The starting design is an 85-residue minibinder that lays its first helix and third strand against S-adenosylmethionine decarboxylase proenzyme from Alphaproteobacteria. Nothing here was tested at the bench: all structures and effects on binding are computed.

Target, possibly a single domain: MDLDSKYSKNKYTSLDHFVEENGKIYAGHHYLIDMWNCLYLEDEIKIKDLLMRAAKSAGASVLQVKTHHFGEGQGVSGVAILAESHISIHTWPERSFAAFDIFMCGNTNPELSLDFLTKTFKPKKVDIKKLKRGIIS

Starting binder: GLSEAEIEEYRQDYLTMRRLARRMAEENGGDEDDEVVVTLNAYVDDDGEVEYFEADFILEDDDDDDDRVVVRMTFPEEFQDYLNQ

Predicted structure:
Amino acid sequence: MDLDSKYSKNKYTSLDHFVEENGKIYAGHHYLIDMWNCLYLEDEIKIKDLLMRAAKSAGASVLQVKTHHFGEGQGVSGVAILAESHISIHTWPERSFAAFDIFMCGNTNPELSLDFLTKTFKPKKVDIKKLKRGIIS
Amino acid sequence: GLSEAEIEEYRQDYLTMRRLARRMAEENGGDEDDEVVVTLNAYVDDDGEVEYFEADFILEDDDDDDDRVVVRMTFPEEFQDYLNQ
Repeated sequence: MDLDSKYSKNKYTSLDHFVEENGKIYAGHHYLIDMWNCLYLEDEIKIKDLLMRAAKSAGASVLQVKTHHFGEGQGVSGVAILAESHISIHTWPERSFAAFDIFMCGNTNPELSLDFLTKTFKPKKVDIKKLKRGIIS
Repeated sequence: GLSEAEIEEYRQDYLTMRRLARRMAEENGGDEDDEVVVTLNAYVDDDGEVEYFEADFILEDDDDDDDRVVVRMTFPEEFQDYLNQ
């Protein structure tokens, strides 16, 4: 007997943090963000702080933030591990470029992380792809 | 085809990116009277089928050589028909 069938008639599938929206059920939104000519490309400490704050601005719960600076003149790689998935960054100071990805499920608003990151990193150009992940038809 | 709710979701994404482009231009010394120009670039696979398009939000400025803040967002091919509605 499927006890969960009663709970799905007009609501989200709540136990695994999947979202039901517009007749679709999916895990969450995934933003792929390319930022050009932005700040902080070698600043490991600032990047760590900003990833944490970006996640919090979206309503996510930060579990751990790990960063690595590859040396003077080199980039930084970092990830904020969230209860709701992650935000990651990798920078190329030599190209004035930072690649981010924001993957968030549950009751979060990842658009707020995008807004926060563009305000703080101050890119001159940003390329964005937004995907739904884990779609169940 | 896209449902009405899906069209509205993509429309809101489009409007959000336009607002973002204007804000970024203002932060980089742009004029509030500058217009945001949108260009659409279709991308096709190896079989010539359109997979997606990019919307480029470009801020035109009277000054030559200014780096204009550009927001670019990728949308599914199906949304293209609804951009003018």

The binder's third strand pairs backbone to backbone with target V126 and I128. Its helix runs alongside, with M17, L20 and M24 packed against the target and charged residues on either side. Swaps are always in the binder, and residues numbered above 100 always belong to the target.

Round 1 tries E6W/R72K. Helix residue E6 forms a salt bridge with target K24, while strand residue R72 pairs with V126 and I128, rests on D127 and lies near the like-charged K125. Is the variant better, worse or the same? Worse, by prediction. W6 only packs against target K24. K72 keeps the strand pairing, but binder V71 and M73 each lose a contact. The missing salt bridge may matter, though neither swap is tested alone.

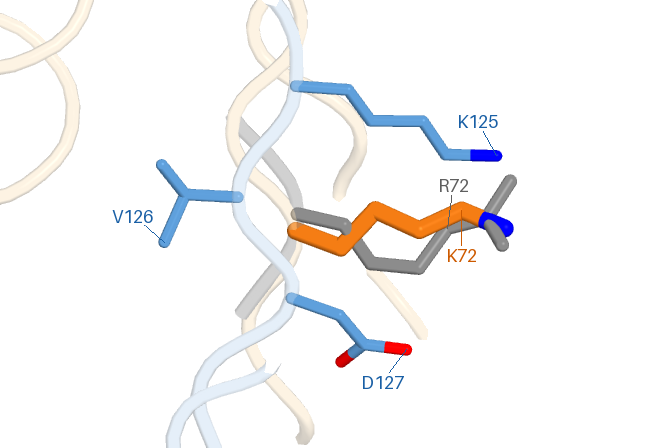
R72K beside target K125, V126 and D127, with the old side chain gray, the new one orange and target residues blue. Throughout, dashed lines are the polar contacts of just the one model drawn; a bond that most other predictions lack is treated as absent in the text.

Round 2 combines E6D/M24W. E6 bridges to target K24, and M24 in the helix packs against P123 and V126. What is this likely to do to binding? Diminish it greatly, the model says. D6 keeps the bridge. W24 adds contacts with T118 and K124 and a hydrogen bond to the P123 backbone, yet binder V71 leaves V126. The large ring may crowd the place where helix and strand meet.

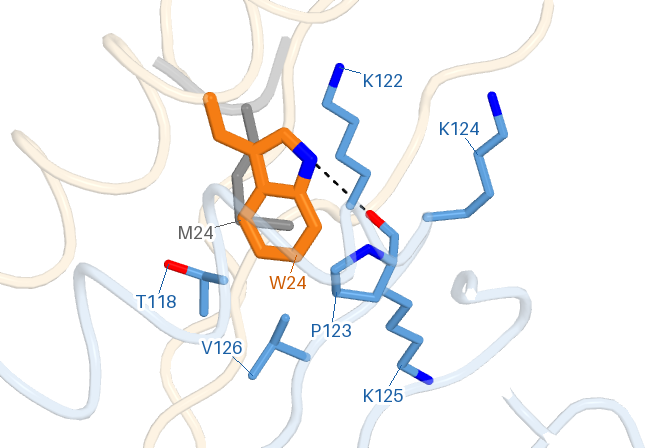
M24W with target T118 and P123 to V126.

Round 3 makes R72Y, replacing the strand arginine that lies over D127 and near K125. How does it rate? Harmful to predicted binding. Y72 packs on both residues and keeps its backbone bonds, but binder T74 loses its pairing with I128, and V71 and M73 each shed a contact. The stiff ring seems to unsettle the strand around it.

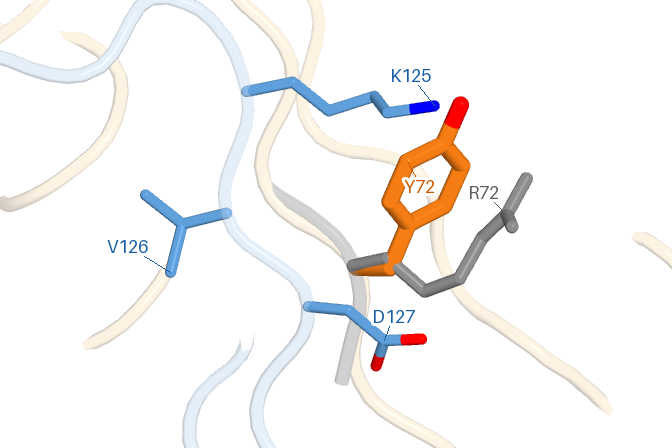
R72Y with target K125, V126 and D127.

Round 4 brings L20K/V71I. L20 in the helix rests on T118, and V71 in the strand on V126. Would this make a poorer binder? Yes, a far poorer one is predicted. The model cannot place the variant reliably, so there are no new contacts to read. A charge in the hydrophobic contact patch is a plausible cause, but the bulkier isoleucine could contribute.

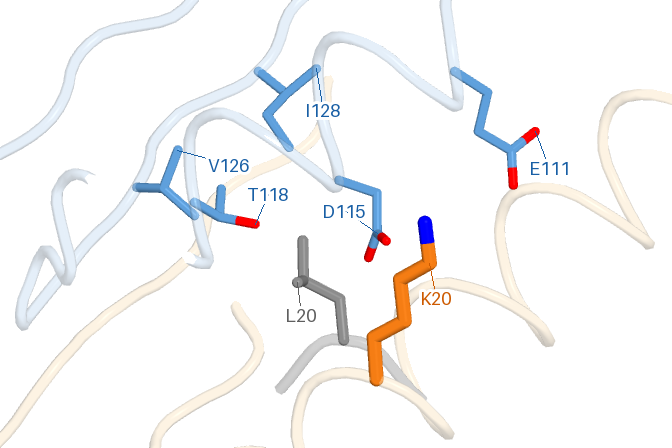
L20K laid onto the earlier pose, with target E111, D115, T118, V126 and I128.

Round 5 changes M73Q, where the strand methionine packs against I128 and K130. Stronger binder, weaker binder or no change? Weaker, as computed. Q73 touches the same two residues, so the difference is probably chemical: a polar amide suits the greasy side chain of I128 less well than methionine does.

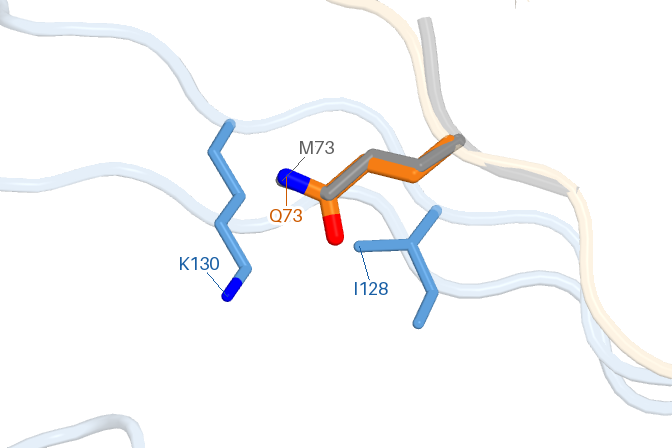
M73Q with target I128 and K130.

Round 6 pairs M17F/V69H. Helix residue M17 sits on I128, and strand residue V69 just grazes K124. Does the variant come out better, worse or level? Worse, in the prediction. F17 extends to L114, and H69 packs on K125 and hydrogen-bonds to D127. However, binder T16 stops packing on E111 and V71 on V126, so the larger side chains may gain contacts at their neighbours' expense.

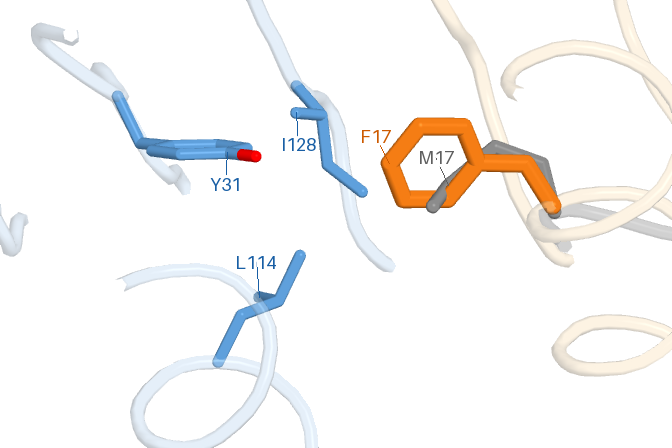
M17F with target Y31, L114 and I128.

Round 7 introduces V44E in the first strand, where the valine has no lasting contact with the target. What effect on binding should we expect? It is predicted to enhance it. E44 makes no lasting contact either, so the interface offers no explanation. V44E is kept, making this the best design so far.

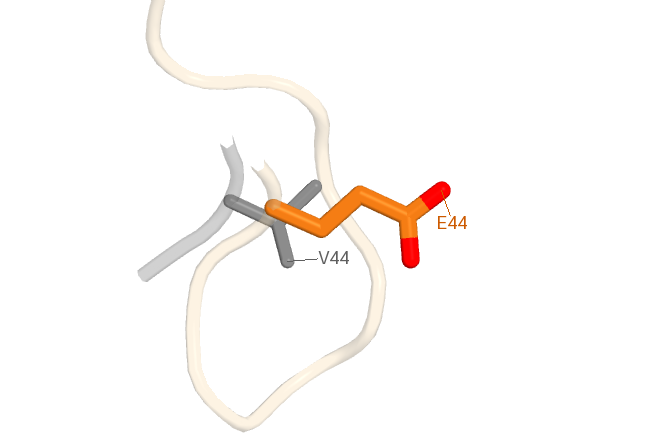
V44E, with no target residue near enough to draw.

Round 8 adds R72E, reversing the charge that lies beside K125 and over D127. How would you rate it? Most likely harmful to modelled binding. E72 gains a salt bridge with K125, and the backbone pairing extends to K124, but the new carboxylate also sits against D127. That repulsion may outweigh the gains.

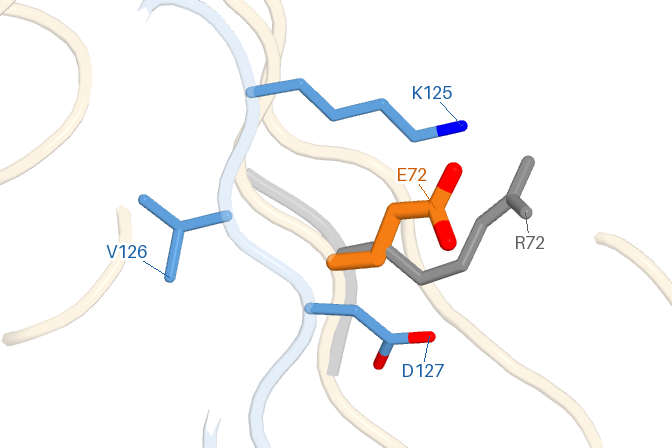
R72E with target K125, V126 and D127.

Round 9 tests E9W. This helix glutamate bridges to K132 while lying close to the target's like-charged E21. Would the binder be poorer for it? Yes, much poorer, by prediction. W9 hydrogen-bonds to target E21 and packs on target Y26 and K132, but the salt bridge is gone and binder T74 loses touch with K129. Packing apparently cannot replace the charge pair.

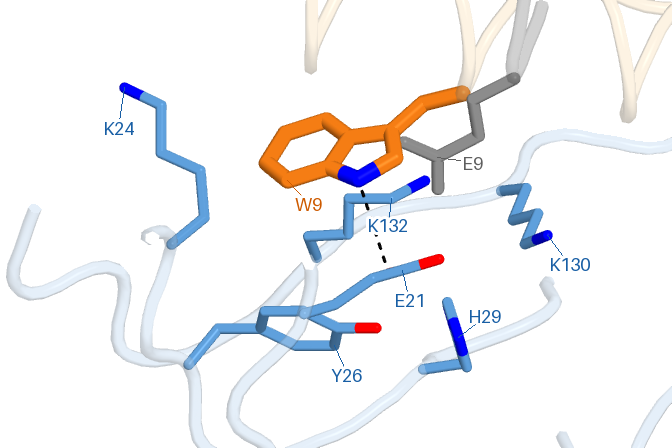
E9W with target E21, K24, Y26, H29, K130 and K132.

Round 10 makes two helix swaps, D13E/R23F. D13 bridges to K130 near the acidic E111. R23 bridges to D115, hydrogen-bonds to T118 and lies against K119. Is this stronger, weaker or unchanged? The model finds it far weaker. No dependable pose emerges. The longer acid might fit badly, or the ring might dislike its charged surroundings; the two cannot be separated.

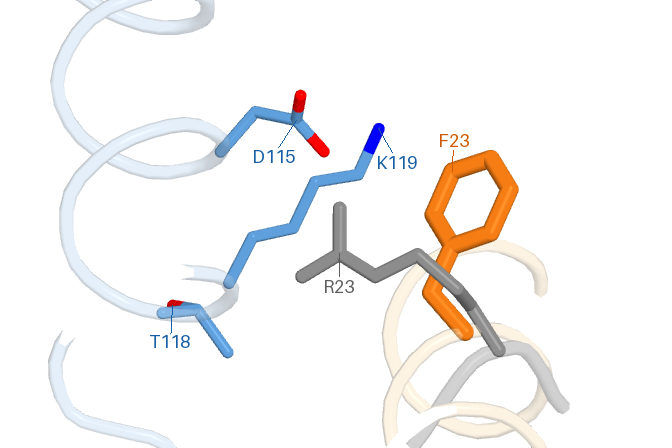
R23F with target D115, T118 and K119.

Round 11 tries I58P/V70K. I58, in the second strand, stays clear of the target, while V70 in the third makes a backbone bond with V126. Better, worse or the same as the best design so far? Predicted to be worse. The binder shifts, K70 holds no steady contact, and E6 loses its bridge to target K24, although binder R19 picks up D115. Proline lacks a backbone NH and may disturb the binder's sheet, but the lysine could also be responsible.

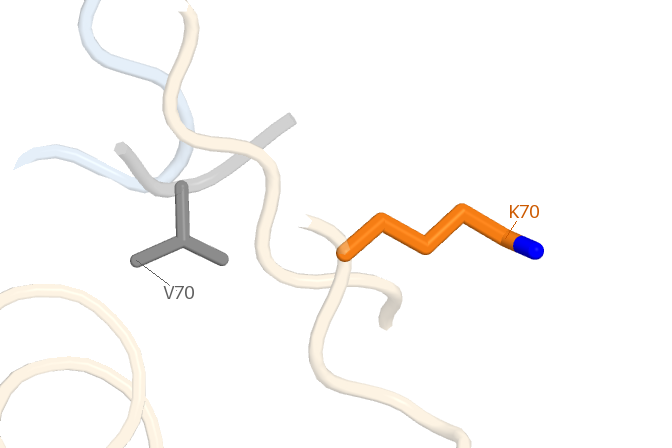
V70K with the old binder laid onto the new pose and no target residue near enough to draw.

Round 12 combines A25Y/R72Q. A25 in the helix makes no regular target contact, and R72 still pairs with V126 and I128, between K125 and D127. What will this probably do to binding? Enhance it, according to the model. Q72 keeps the pairing and the packing on D127, and binder D66 and V69 engage K124. A neutral, flexible side chain may suit a spot flanked by opposite charges, though Y25 could contribute without touching the target. Both swaps are carried forward.

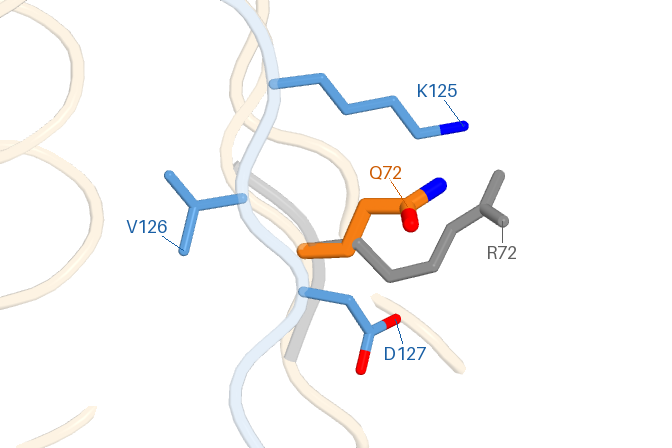
R72Q with target K125, V126 and D127.

Round 13 brings R23D/Y52S. R23 bonds with D115 and T118 and leans on K119, whereas Y52 in the second strand has no steady partner on the target. How does this pair rate? Beneficial to computed binding. Neither new residue holds on to the target, but binder R19 now bridges to both E111 and D115, and L20 reaches L114. Removing R23 may free D115 for R19, although the serine's share is unknown. Both swaps join the best design so far.

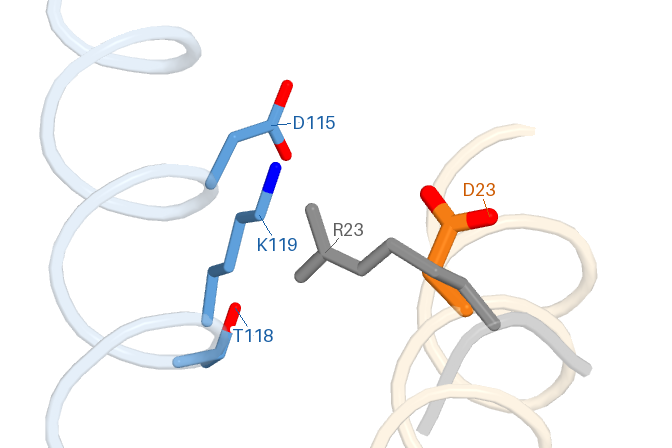
R23D with target D115, T118 and K119.

Round 14 applies E9R/E27I in the helix. E9 bridges to K132 and hydrogen-bonds to target N22, and E27 rests against K119 and K122. Does the binder become poorer? Yes, poorer in the model. R9 faces the like charges of K130 and K132, and binder R19 loses E111. I27 keeps its packing but offers the lysines no opposite charge. The result fits a preference for acid at position 9, though both swaps may cost something.

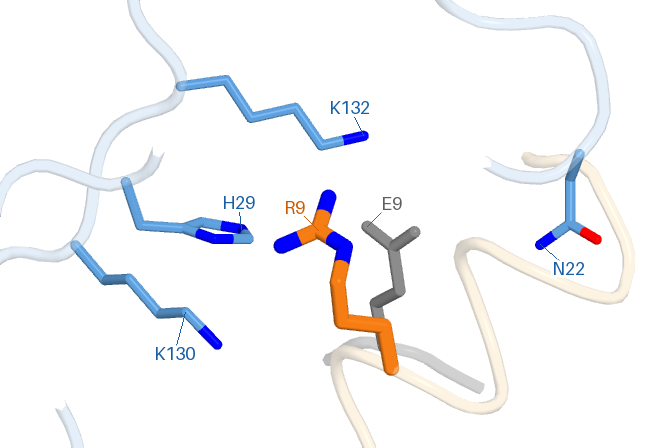
E9R with target N22, H29, K130 and K132.

Round 15 pairs D13S/Q72E. D13 forms a salt bridge with K130, and Q72 lies on D127 within the paired strand. Stronger, weaker or no change? Far weaker, as predicted. S13 keeps only a hydrogen bond to K130, and E72 again bridges to K125 while crowding the charge of D127. Binder E9 picks up K130, but T16 and R19 lose their packing and salt bridge with E111. The repulsion suspected in round 8 may be compounded by losing the aspartate.

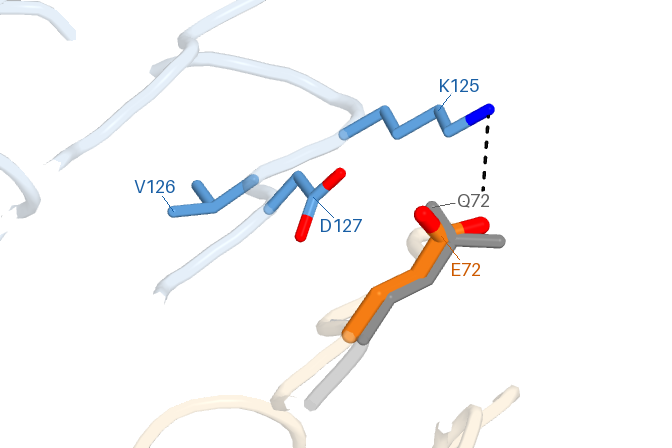
Q72E with target K125, V126 and D127.

Round 16 makes L20E, replacing the helix leucine that packs on L114 and T118. Is it better, worse or the same? The prediction is far worse. E20 hydrogen-bonds to T118 but sits near the acidic D115, and binder R19 loses both salt bridges. Together with round 4, this suggests that the position needs a hydrophobic side chain and takes neither charge well.

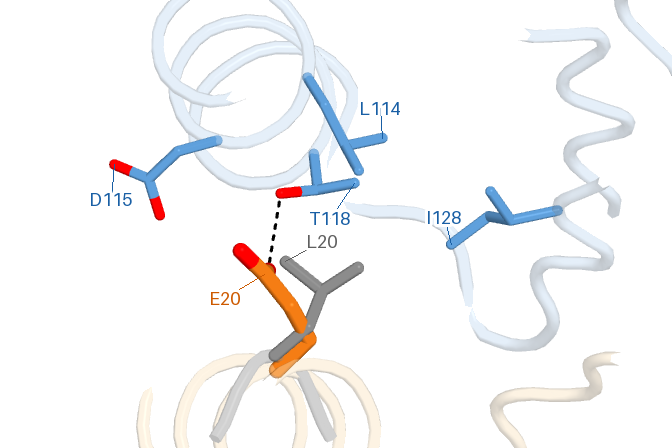
L20E with target L114, D115, T118 and I128.

The best design overall is that of round 13, carrying R23D/A25Y/V44E/Y52S/R72Q. It is predicted to bind far better than the start, with a confidently modelled interface.

Final binder: GLSEAEIEEYRQDYLTMRRLARDMYEENGGDEDDEVVVTLNAYEDDDGEVESFEADFILEDDDDDDDRVVVQMTFPEEFQDYLNQ

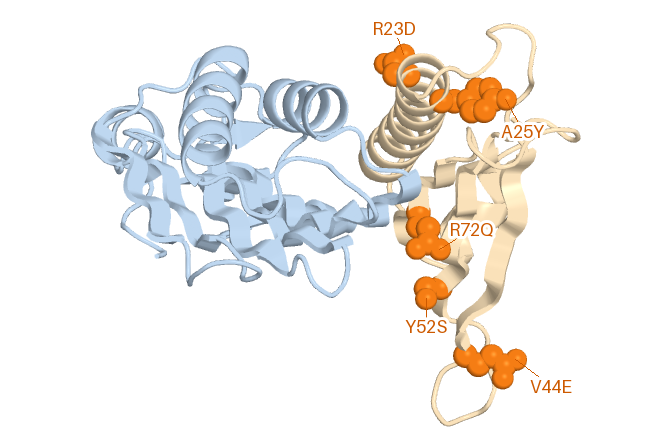
The final complex, target pale blue and binder pale orange, with side chains that differ from the start as orange spheres.

For this target, the predictions favor a binder strand that pairs with K124, V126 and I128 through positions 70 and 72, beside a helix with a hydrophobic face. They favor leucine at 20, over L114 and T118, and methionine at 17, 24 and 73, against P123, V126 and I128. Around that core, the best model places acids at 6, 9 and 13 against target K24, K132 and K130, arginine at 19 between E111 and D115, and neutral glutamine at 72. Position 23 need not touch the target.

The predictions disfavor charge at 20, a polar amide at 73, loss of the acid at 9, and glutamate or tyrosine at 72. Less certainly, since these swaps came in pairs, they also argue against aromatic rings at 17 and 24 and proline in the binder's sheet.